The target is the flagellar secretion chaperone FliS from a Gammaproteobacteria bacterium.

Target sequence: MNMTAATVAIDEYRSSGVLGDVERSDAHGLVNLLFKGAIDHMLAANGYIERKQKQEKAVRITKAIAILDGLRSSLNIVDGGEIAQNLDDLYDYMQRRLVVANADDDASIINEVMGLLREIQEAWNTMPYEARI

Starting nanobody, numbered sequentially along the chain: QVQLQESGGGLVQAGGSLRLSCAVSGSIFSLKNIGWYRQAPGKQREFVASIDVLLSTKYRDSVKGRFTISRDNAKNTVYLQMNSLKPEDTAVYYCNAEPLSPAEGEPGEQYWGQGTQVTVSS

Predicted structure:
Amino acid sequence: MNMTAATVAIDEYRSSGVLGDVERSDAHGLVNLLFKGAIDHMLAANGYIERKQKQEKAVRITKAIAILDGLRSSLNIVDGGEIAQNLDDLYDYMQRRLVVANADDDASIINEVMGLLREIQEAWNTMPYEARI
Amino acid sequence: QVQLQESGGGLVQAGGSLRLSCAVSGSIFSLKNIGWYRQAPGKQREFVASIDVLLSTKYRDSVKGRFTISRDNAKNTVYLQMNSLKPEDTAVYYCNAEPLSPAEGEPGEQYWGQGTQVTVSS
């Protein structure tokens, strides 16, 4: 399990806008690490909402949004057709919901976004390799 | 909280086509699954077609090849294109949605529209 790769990808995106490690031979596994990282940040944010720790919550939600940016950047919109466009729309929706969750301290919205991400994760892990993105 | 509004029903000759619409009052992305059921007088409500948030579709065998379900995310709308209609397709068609469950995929509460009448004359 390499949480360092997800952290590096986010930092590279924030400074350069490029997620280079998505292009390696372990891209399927890297995408799974991004899913797990985003979910872990959202779970932590829910904990901070419960404890009324607004700054810590905001940091975690911001990191989750950045991971979603990385997932969007990895999509082949040009050649991926309707499925890639639908995933981009879905990731965009999730980011917009997380902005609202952050503003309203609303854990139910974070739970909605985690549910969507788990649906995508499940499909990613059962999809035949040639159908991926 | 989610409301479903059907439209597009009506009277059509056998062999004709209709397109049903189901407008979602919130974001269609909050729904894990959305689709269509139908009920003819004196019969049980039956599944017709569904599409999930990842565009996976399912169809009742008797409508495969004739009906196509699709979604327009920008309009928060699901469509059922019904071609080669037969008198046995006559029914009230109901839009149905399953909201997204928290993390574990536990079944959520189902939402139903008011229904739209489809009548196929011979």

All structures and binding outcomes here are computed predictions, not measurements.

## Mutant 1

What happens when the nanobody receives F29L/L55S, in CDR1 and CDR2?

Result: The mutant scores far below the starting design, which remains the incumbent. Binder F29 lies against target D89, L90 and Y93, and binder L55 against target E82, I83 and N86. The mutant cannot be placed reliably, perhaps because both changes remove nonpolar surface.

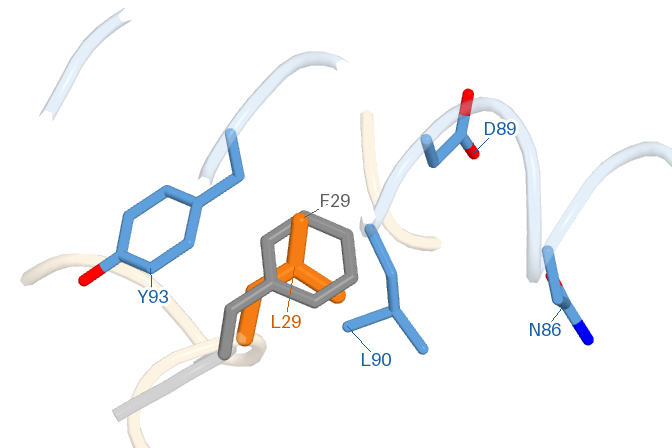
F29L near target D89, L90 and Y93, with the old side chain gray, the new one orange and target residues blue. Only one of the repeated predictions is pictured each time, with dashes for its possible hydrogen bonds; the description keeps to bonds found in a majority of the models.

## Mutant 2

How does K32H/L54I fare?

Result: It is predicted to be strongly deleterious, with no clear binding geometry. Binder K32 forms a salt bridge with target E119, which a shorter, mostly uncharged histidine would struggle to keep. Binder L54 touches target I120, where isoleucine's different branching might also fit poorly.

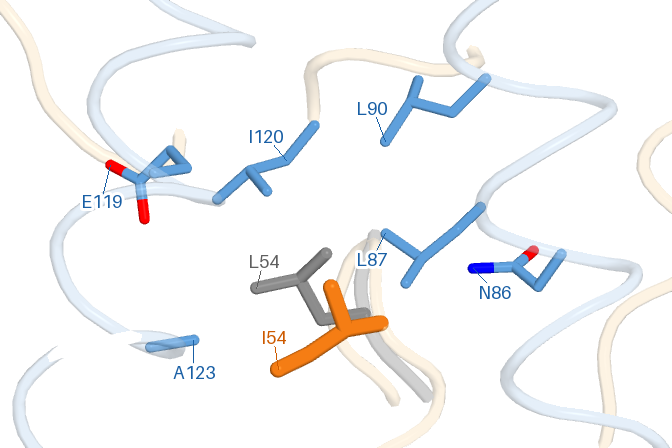
L54I overlaid on the incumbent's pose, near target E119, I120 and A123.

## Mutant 3

What about two amides in CDR2, V53Q/L55N?

Result: This pair scores far below the incumbent. Binder V53 rests on target L90 and L116, while its backbone hydrogen-bonds to target N86. The mutant's placement is uncertain, but burying polar groups at these formerly hydrophobic positions is plausibly costly.

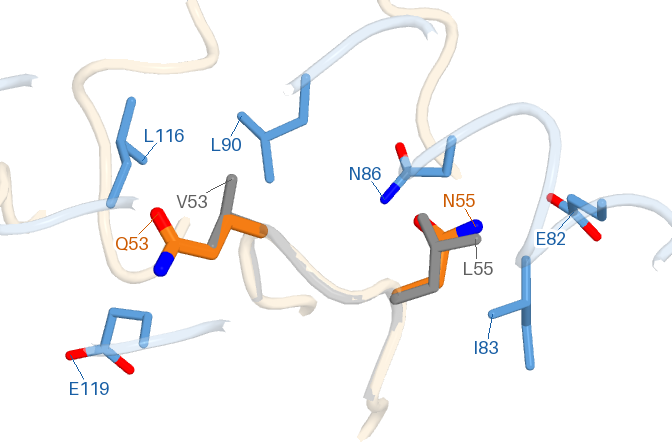
V53Q/L55N overlaid on the incumbent's pose, near target I83, N86, L90 and L116.

## Mutant 4

How do the CDR1 arginines of S30R/K32R compare?

Result: They are predicted to be highly deleterious, and no dependable complex emerges. Binder S30 only grazes target Y93 and E112. Arginine adds bulk there, and at position 32 it keeps the charge facing target E119 but alters the reach. Either could be responsible.

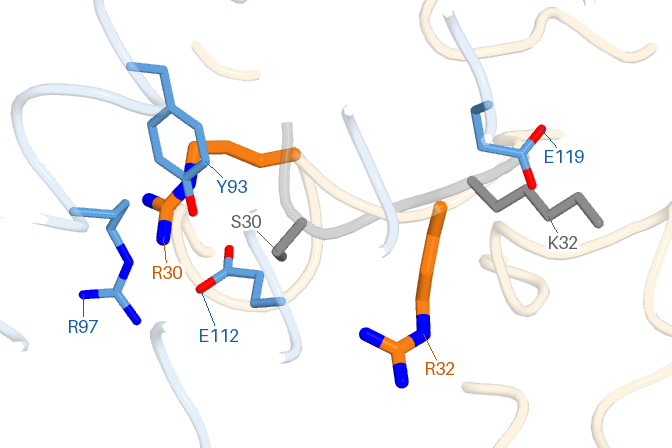
S30R/K32R overlaid on the incumbent's pose, near target Y93, R97, E112 and E119.

## Mutant 5

What follows from V53N/L55N?

Result: The mutant scores far below the incumbent and has no well-defined position. Asparagine is shorter than glutamine but still polar, so it may suit target L90 and L116 no better. Both mutants share L55N, however, which could explain both losses.

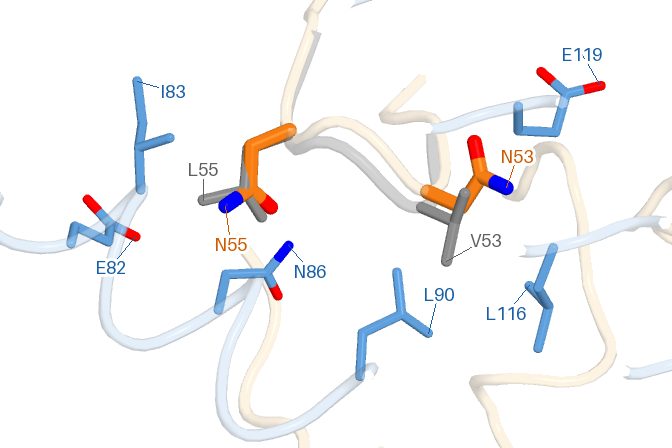
V53N/L55N overlaid on the incumbent's pose, near target I83, N86, L90 and L116.

## Mutant 6

What if two CDR1 serines become aromatic, through S27F/S30W?

Result: The pair is predicted to be strongly deleterious. Binder S27 sits against target Y93, with binder S30 nearby. Large rings might crowd this edge, though the mutant's placement is too uncertain to tell.

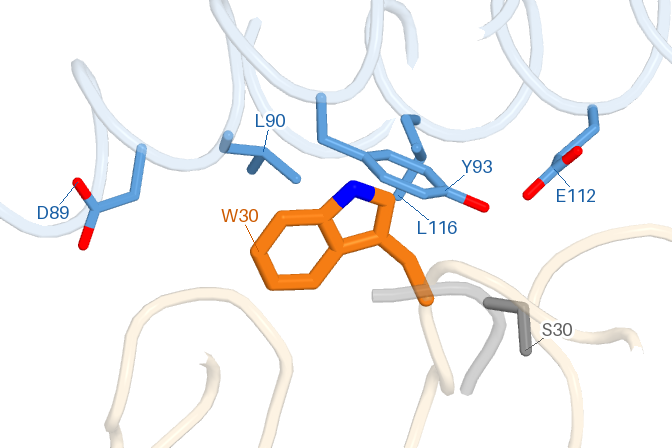
S30W overlaid on the incumbent's pose, near target Y93, E112 and L116.

## Mutant 7

Where does K32H/L100V land?

Result: It scores far below the incumbent, without a reliable docking arrangement. Binder L100, in CDR3, covers target G115 and L116. Valine may fall short of them, while histidine again risks the salt bridge to target E119.

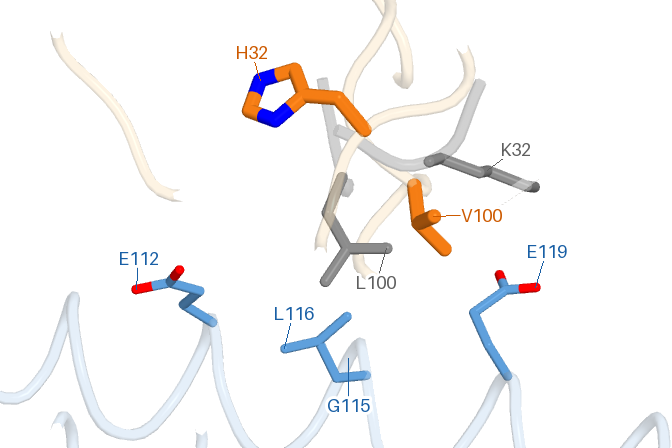
K32H/L100V overlaid on the incumbent's pose, near target G115, L116 and E119.

## Mutant 8

What does V53L do on its own?

Result: It scores above the starting design and becomes the incumbent. Leucine keeps the backbone hydrogen bond to target N86 and contact with target L116, but leaves target L90. Binder framework residue N73 gains a hydrogen bond to target D89. The benefit may come from an adjusted fit that keeps position 53 hydrophobic.

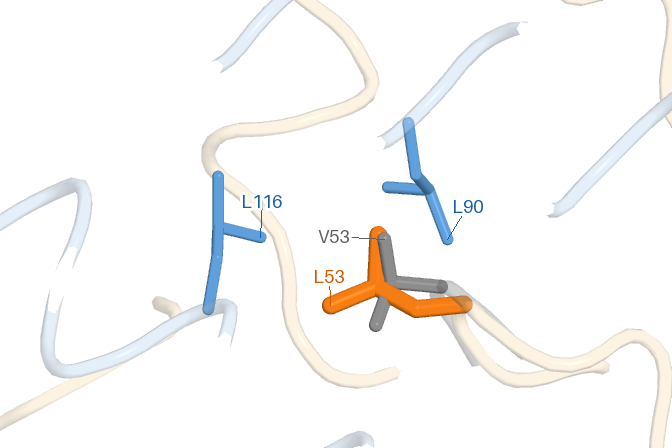
V53L beside target L90 and L116.

## Mutant 9

With L53 in place, what is the effect of S27N/L100N?

Result: The pair is predicted to be beneficial and is carried forward. Binder N27 meets target Y93 as serine did. Binder N100 gives up leucine's contacts with target G115 and E119, stays against L116, and now touches and hydrogen-bonds to E112.

Elsewhere, binder K32 loses its salt bridge, binder L53 its contact with target L116, and binder N73 its bond to target D89. Pairing an amide with the E112 carboxylate may outweigh these losses, but neither change is tested alone.

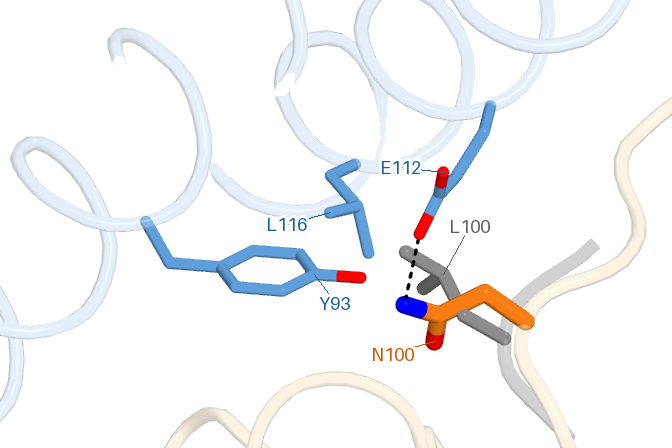
L100N near target Y93, E112 and L116, with the previous binder overlaid on the new pose.

## Mutant 10

How does the interface respond to L54Q/P102L?

Result: The mutant scores far below the incumbent, and its position is unresolved. Glutamine puts a polar group where binder L54 meets target I120. Replacing binder P102, which touches target S108, may also loosen CDR3.

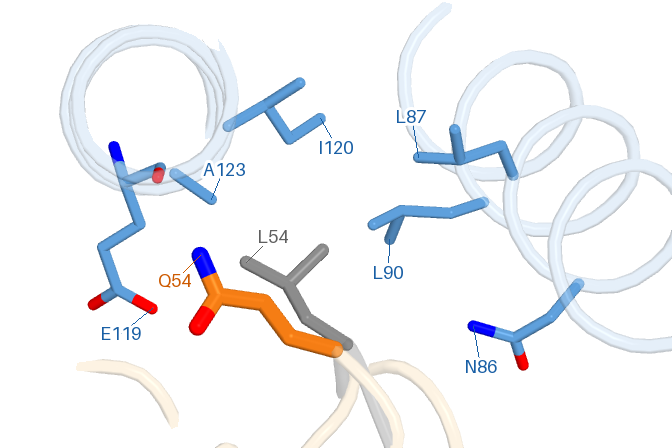
L54Q overlaid on the incumbent's pose, near target L87, I120 and A123.

## Mutant 11

What comes of F29L/L53V?

Result: This mutant scores above the incumbent and replaces it. Binder L29 retains phenylalanine's contacts with target D89, L90 and Y93. Binder L53 has by now shifted onto target L90, whereas valine reaches both L90 and L116 and keeps the backbone bond to N86.

Binder R71 and N73 gain hydrogen bonds to target N86 and D89, respectively. Binder L54 picks up target E119, while binder L55 leaves target I83. Neither change can take sole credit. Still, the outcome suggests that L55S was the liability in mutant 1, although the backgrounds differ.

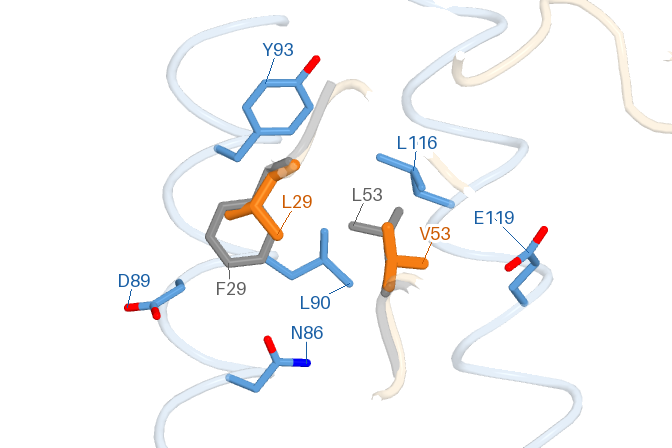
F29L/L53V near target N86, D89, L90, Y93 and L116.

## Mutant 12

What should we expect from N100S/E104M, in CDR3?

Result: It is predicted to be highly deleterious. Binder S100 still touches target L116 but loses asparagine's packing and hydrogen bond with target E112. Binder position 104 makes no lasting contact in either form. Binder K32 regains its salt bridge to target E119 as binder L54 leaves that residue. Losing E112 is a plausible cause, and the restored bridge does not compensate.

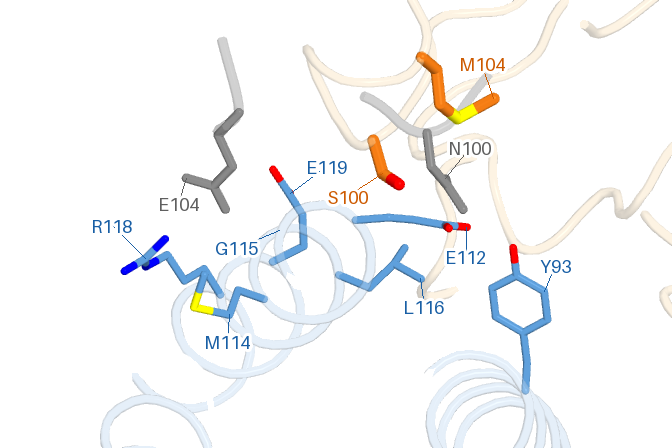
N100S/E104M near target E112, L116 and E119.

## Mutant 13

Which way does A103T go?

Result: It is predicted to be roughly neutral, and the incumbent keeps alanine. Neither side chain consistently reaches the target from this CDR3 position, which probably explains the indifference.

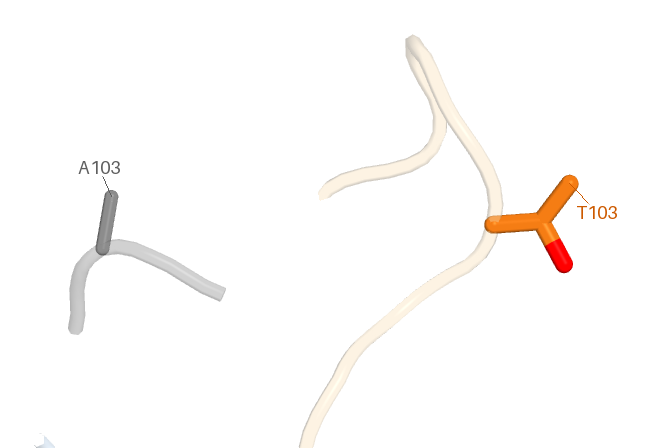
A103T, with the incumbent overlaid on the new pose and no target residue close enough to draw.

## Mutant 14

What does S30R/A103P bring?

Result: It scores far below the incumbent. Binder R30, like serine, only brushes target Y93 and E112, and binder P103 comes into faint contact with target E112. These contacts do not explain the drop.

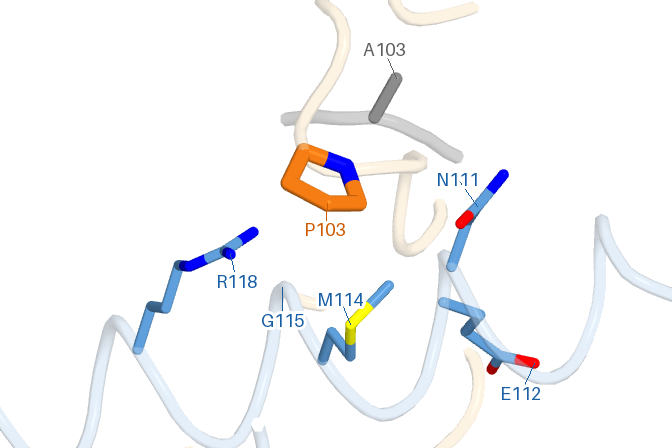
A103P near target N111, E112 and G115.

## Mutant 15

How does L54P/N100D turn out?

Result: The pair is predicted to be strongly deleterious, with no trustworthy placement. Proline could distort CDR2 and forfeit leucine's packing on target E119 and I120. Aspartate replaces a hydrogen-bond donor with a negative charge that target E112 may repel.

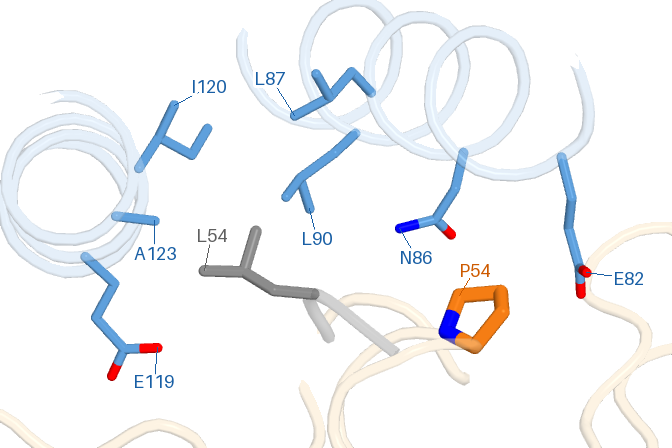
L54P overlaid on the incumbent's pose, near target L90, E119 and I120.

## What FliS wants from a binder

The best design is mutant 11, which scores far above the start and has a confidently predicted interface. It carries S27N/F29L/L100N, with position 53 back to valine.

Final sequence: QVQLQESGGGLVQAGGSLRLSCAVSGNILSLKNIGWYRQAPGKQREFVASIDVLLSTKYRDSVKGRFTISRDNAKNTVYLQMNSLKPEDTAVYYCNAEPNSPAEGEPGEQYWGQGTQVTVSS

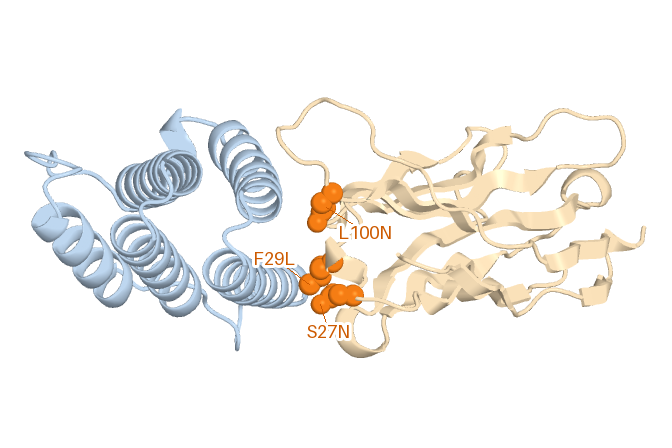
The final complex, with the target pale blue, the binder pale orange and side chains that differ from the start as orange spheres.

The predictions favor medium-sized hydrophobic side chains against the target's helices: binder L29 on D89, L90 and Y93, binder V53 on L90 and L116, binder L54 on E119 and I120, and binder L55 on E82 and N86. Leucine also serves at position 53, where the preference may depend on other changes.

Around this core, they favor hydrogen-bond donors: binder N100 for target E112, and framework R71 and N73 for the target's N86 and D89 patch. A small polar residue at binder position 27 suits target Y93, while the salt bridge from binder K32 appears dispensable.

They disfavor polar replacements at binder positions 53 to 55, proline at 54, bulky residues at 27 and 30, histidine or arginine at 32, and serine or aspartate in place of N100. All these warnings come from paired changes, so blame for any single change remains an inference.